# Design review: a minibinder for C. elegans glutathione S-transferase 7

The target is probable glutathione S-transferase 7 from Caenorhabditis elegans, and the binder is a helical miniprotein of 78 residues.

Target sequence: MVHYKVSYFPIRGAGEIARQILAYAGQDFEDNRIPKEEWPAVKPSTPFGQLPLLEVDGKVLAQSHAIARYLARQFGINGKCAWEEAQVNSVADQFKDYLNEVRPYFMVKMGFAEGDLDALAKDVFLPGFKKHYGFFANFLKSAGSGYLVGDSLTFVDLLVAQHTADLLAANAALLDEFPQFKAHQEKVHSNANIKKWLETRPVTPF

Starting binder: SKLPPAVKRFLRKLRAQQPMTDEEYLEVFDYLEKSEILDPETRRRVKRIRKKYLKGDKERAGEQLRAIAYWAFGALLN

Much of the site lies in loops. Target F9, P10, I11, F112 and V203 to F206 offer a mostly nonpolar surface, flanked by target P35 to E37. The target stretch from V108 to D118 also presents exposed backbone and charged side chains.

The binder starts with helix 4 across this site, helix 3 beside target G111 to E114, and L14 and Q17 against the target's C-terminal tail. Target residues are labelled as such throughout, and all others are the binder's. All structures and effects described here come from computation, not from experiment.

## 1. R48S and I68L

With R48S in helix 3 and I68L in helix 4, predicted binding is far weaker than at the start. Originally, R48 forms a salt bridge with target E114, and I68 rests against target G111 and F112. The double mutant has no reliable placement on the target. Either the lost charge or leucine's different branching could be responsible, and this round cannot separate them. The starting design remains the current lead.

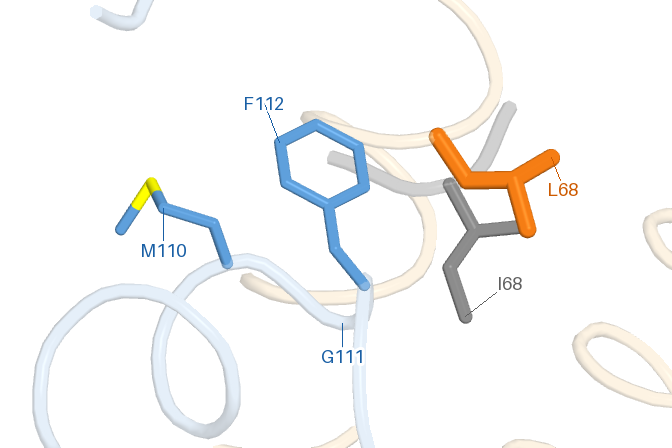
I68L beside target M110, G111 and F112, with the old side chain in gray, the new one in orange and target residues in blue. Each close-up shows one of several predicted models, with close polar atoms joined by dashes; the text counts only contacts that most of the models share.

## 2. A75G

A75G, near the end of helix 4, is expected to help. Alanine sits against target P35, whereas glycine only grazes target P35 and E37, and A67 loses its contact with target F112. Contacts alone do not explain the gain, though removing the methyl group may let the helix settle more comfortably. G75 is carried forward.

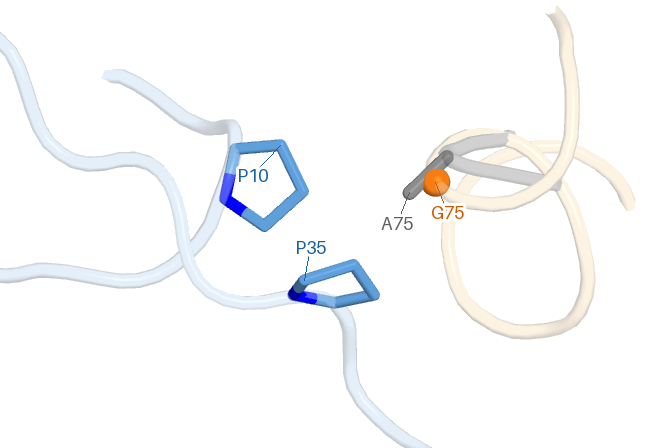
A75G with target P10 and P35.

## 3. G74Q

Predicted affinity falls with G74Q, one position earlier in helix 4. Glycine has no steady target contact, while glutamine reaches target P10, P35 and K36 and hydrogen-bonds to the backbone of the last. Q64 and A67 also gain contacts, but Y70 and W71 both lose target I11, and E63 stops packing against target K109. The added bulk may shift the aromatic rings out of their preferred seat. The current lead keeps G74.

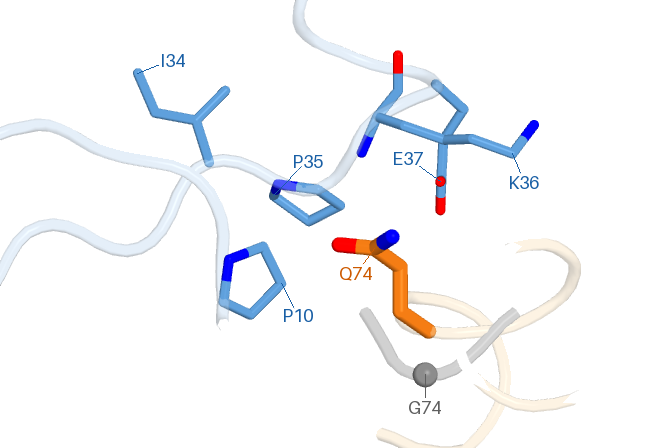
G74Q with target P10 and I34 to E37.

## 4. R60Q

R60Q in helix 4 leaves predicted binding about the same. Both side chains lie against target L117, but glutamine exchanges the salt bridge with target D118 for a hydrogen bond to the backbone of target K109. Elsewhere, Q64 and L76 gain hydrogen bonds while Y70 and W71 lose target I11. The gains and losses appear to cancel, and the mutation is not adopted.

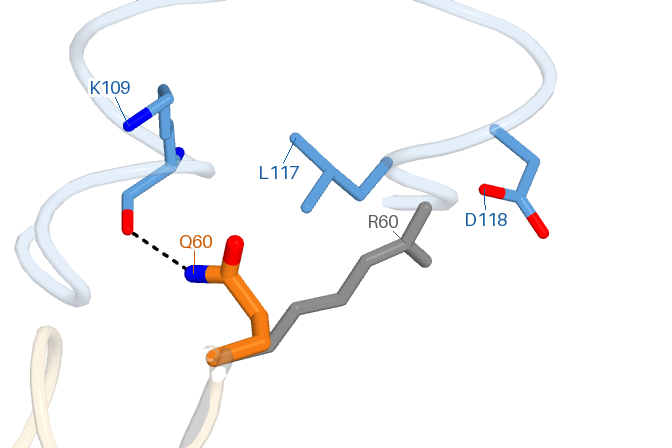
R60Q with target K109, L117 and D118.

## 5. Q64E and Y70N

Combining Q64E and Y70N in helix 4 gives a far poorer predicted binder. In the current lead, Q64 hydrogen-bonds to the backbone of target V108. Y70 bonds to the backbone of target P10 and lies against target P10, I11, T204 and P205.

No dependable binding arrangement emerges for the mutant. Charged glutamate cannot donate a hydrogen bond as glutamine does, and asparagine lacks tyrosine's reach and broad ring, so either change could be at fault. Both are dropped.

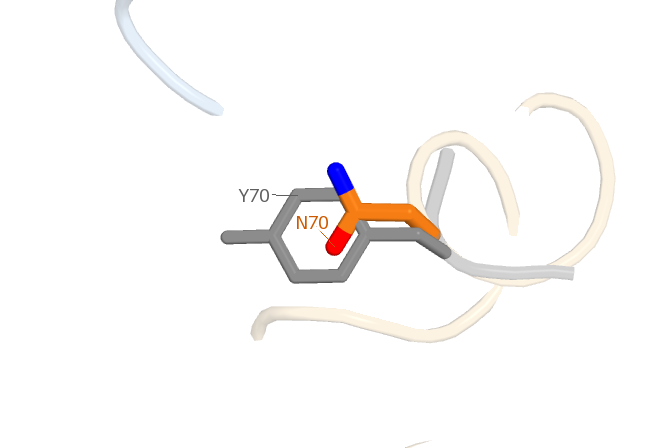
Y70N, with the previous binder superimposed on the new pose.

## 6. R45M

R45M in helix 3 is expected to hurt badly. Arginine touches target G111 and A113, hydrogen-bonds to the backbone of target G111 and pairs with target E114. With methionine, the binder's position becomes uncertain. Methionine is long and flexible but uncharged, which suggests that this target loop needs arginine's polar tip. R45 stays.

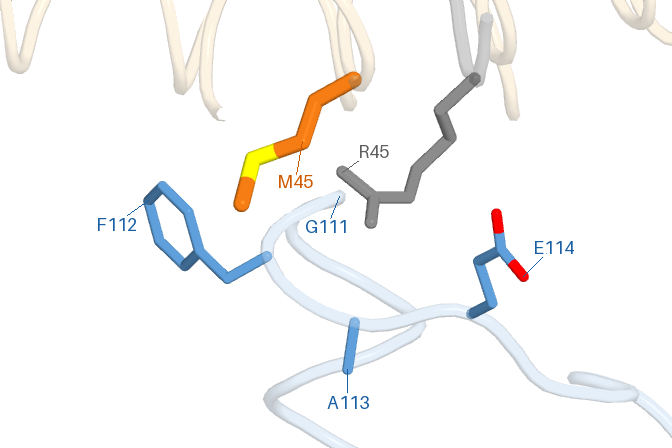
R45M beside the target loop from G111 to E114.

## 7. A67N and W71F

Predicted affinity rises slightly when A67N and W71F are made together in helix 4. Asparagine keeps alanine's contacts with target M110 and F206 and adds a hydrogen bond to the backbone of target M110. Phenylalanine meets the same residues as tryptophan: target F9, I11, K36, F112 and F206. R48 gains some packing, while R45 and E63 lose some.

The new hydrogen bond is a plausible benefit, but this round alone cannot credit either mutation. Both enter the current lead.

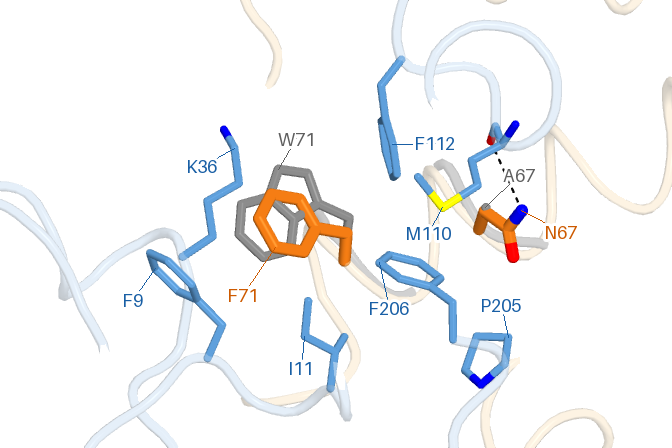
W71F and A67N among target F9, I11, K36, M110, F112, P205 and F206.

## 8. R48S

On its own, R48S makes little difference to predicted affinity. Serine replaces arginine's salt bridge and packing with a hydrogen bond to the same partner, target E114, and S1, I37 and R45 pick up contacts. This points to I68L, or the combination, as the problem in round 1, although the background now differs. The current lead retains R48.

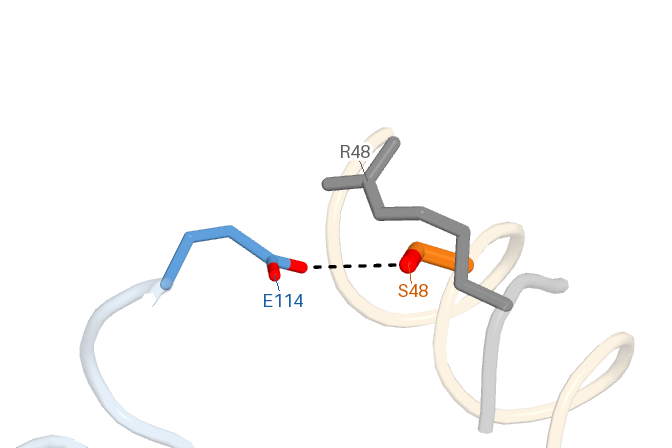
R48S with target E114.

## 9. N67A

Restoring alanine through N67A makes predicted binding weaker. Packing against target M110 and F206 survives, but the hydrogen bond to the backbone of target M110 disappears. New contacts from S1 and I37 to target E37 do not make up for it. This comparison isolates position 67 and suggests that asparagine's value lies in its amide group. N67 is kept.

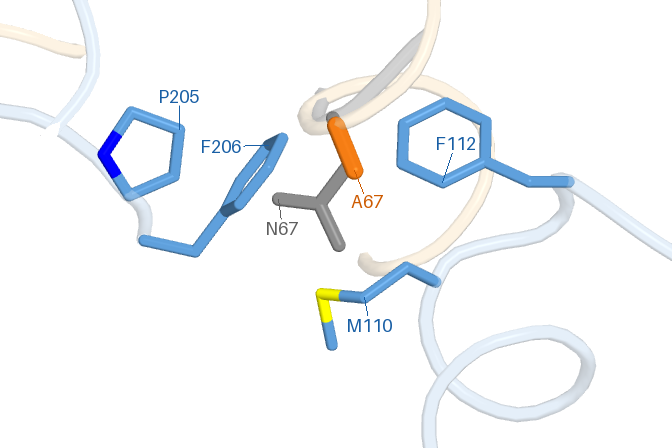
N67A with target M110, F112, P205 and F206.

## 10. G75F

With G75F near the end of helix 4, predicted affinity falls sharply. Glycine only brushes target P10 and P35, whereas phenylalanine presses against target P10. R45 gains a contact, but packing is lost between L14 and target P205, R48 and target E114, and N67 and target M110. Such scattered losses suggest that the ring nudges the whole binder out of position. G75 remains.

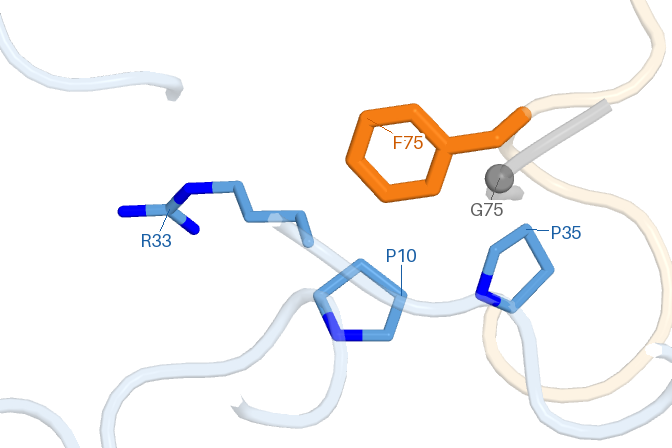
G75F with target P10, R33 and P35.

## 11. F71W

Returning to tryptophan with F71W yields a better predicted binder. Both rings contact target F9, I11, K36, F112 and F206, so the partners alone do not explain the difference. The larger indole probably covers this mostly hydrophobic patch more fully. Together with round 9, this implies that A67N supplies the gain in round 7 and W71F holds it back. The current lead now combines N67, W71 and G75.

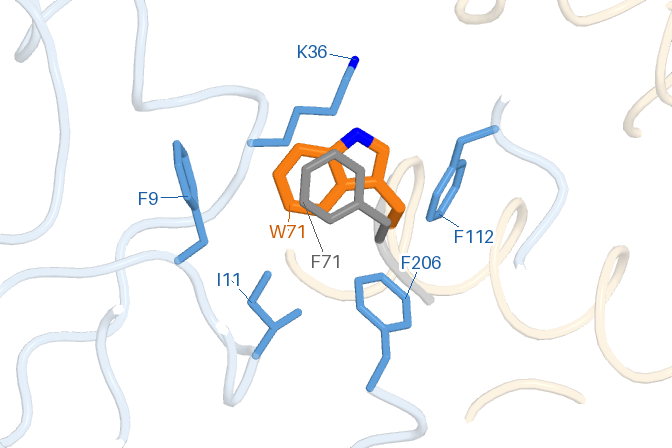
F71W among target F9, I11, K36, F112 and F206.

## 12. G75Y

G75Y is expected to hurt. Where glycine scarcely reaches target P35, tyrosine lies against target P10, R33 and P35 and hydrogen-bonds to the backbone of target R33. Its neighbour L76, however, loses contact with target E37. Alanine, phenylalanine and tyrosine each fare worse than glycine here, consistent with a need for clearance or backbone flexibility. The current lead is unchanged.

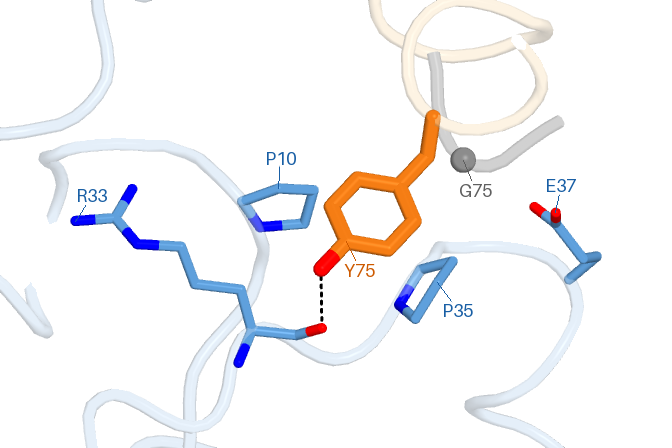
G75Y with target P10, R33, P35 and E37.

## 13. R45Y

Predicted binding is much weaker with R45Y in helix 3. Arginine lies along target F112 and A113 and forms a salt bridge with target E114. Tyrosine touches target G111, A113 and E114 and bonds to the backbone of target A113, but cannot supply the charge pair. Q64 also loses its packing against target M110 and G111, although E63 and N67 gain contacts with target K109.

As with methionine, a large neutral side chain seems unable to replace arginine's charge and shape. The mutation is set aside.

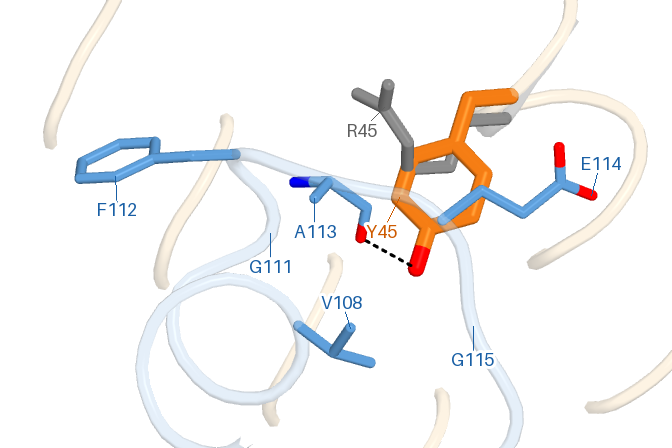
R45Y with target V108 and G111 to G115.

## 14. L32A

Predicted affinity rises with L32A in helix 2. Neither leucine nor alanine makes steady contact with the target, and the contact gained lies elsewhere, a hydrogen bond from the L76 backbone to target E37. Altered packing within the binder may adjust the end of helix 4, but the contacts do not establish a cause. A32 joins the current lead.

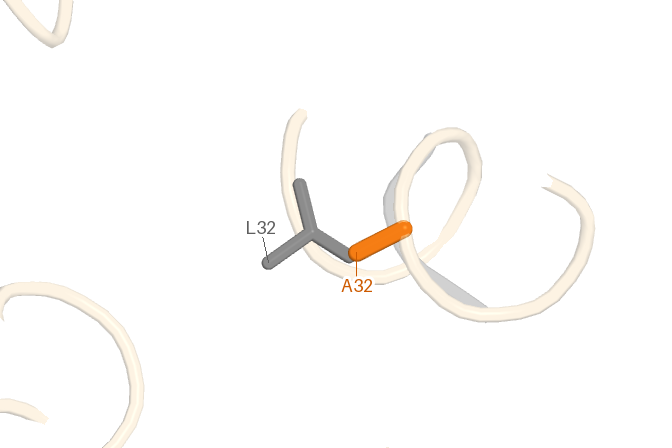
Close-up of L32A in the binder.

## 15. L14V and R60Q

Together, L14V in helix 1 and R60Q in helix 4 leave predicted binding essentially unchanged. Leucine rests on target P205, which the shorter valine hardly reaches. Glutamine again keeps target L117 and trades the salt bridge with target D118 for a bond to the backbone of target K109. R48 loses packing against target E114, and L76 loses its hydrogen bond to target E37. The pair appears tolerable, but neither mutation is carried forward.

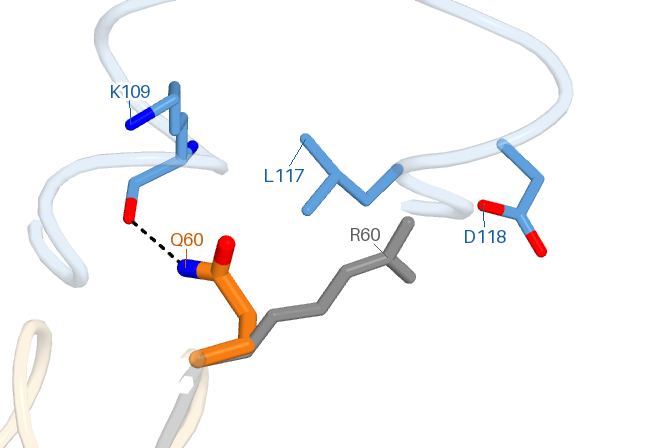
R60Q beside target K109, L117 and D118.

## The final design and what the target favors

The best design is the lead from round 14. It differs from the start by L32A, A67N and A75G, and its predicted binding is far stronger, with a confidently modelled interface.

Final binder: SKLPPAVKRFLRKLRAQQPMTDEEYLEVFDYAEKSEILDPETRRRVKRIRKKYLKGDKERAGEQLRNIAYWAFGGLLN

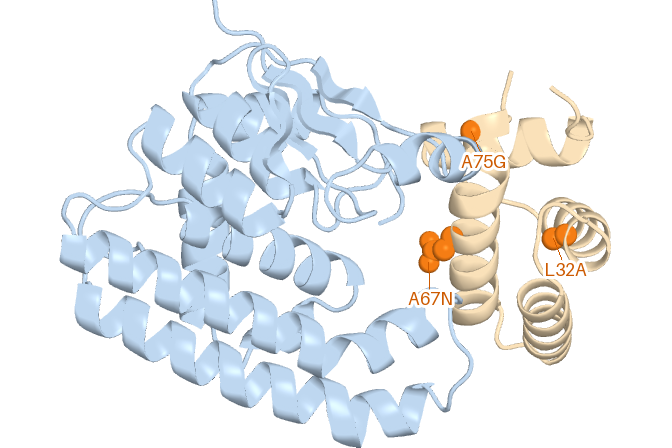
The final complex, with the target in pale blue, the binder in pale orange and side chains that differ from the start as orange spheres.

The predictions favor an interface carried by helix 4, combining nonpolar packing with hydrogen bonds to the target's backbone. Position 71 prefers tryptophan to phenylalanine against target F9, K36 and F112, and position 67 prefers an asparagine that bonds to the backbone of target M110. Q64 supplies an amide to the backbone of target V108, I68 a branched hydrophobic group to target G111 and F112, and Y70 a hydrogen-bonding ring to target P10. These three look worth preserving, though each is changed only as part of a pair.

On helix 3, the predictions strongly favor arginine at 45, beside target F112 to E114, over methionine or tyrosine. Its salt bridge is absent from the final model, so charge may not be the whole reason. Positions 48 and 60 accept the neutral polar replacements tried, and alanine is preferred to leucine at 32 despite making no steady target contact.

Near target P10 and P35, the predictions favor glycine at both 74 and 75. Added bulk is best avoided there, since every larger side chain tried gives weaker predicted binding, even when it makes new contacts.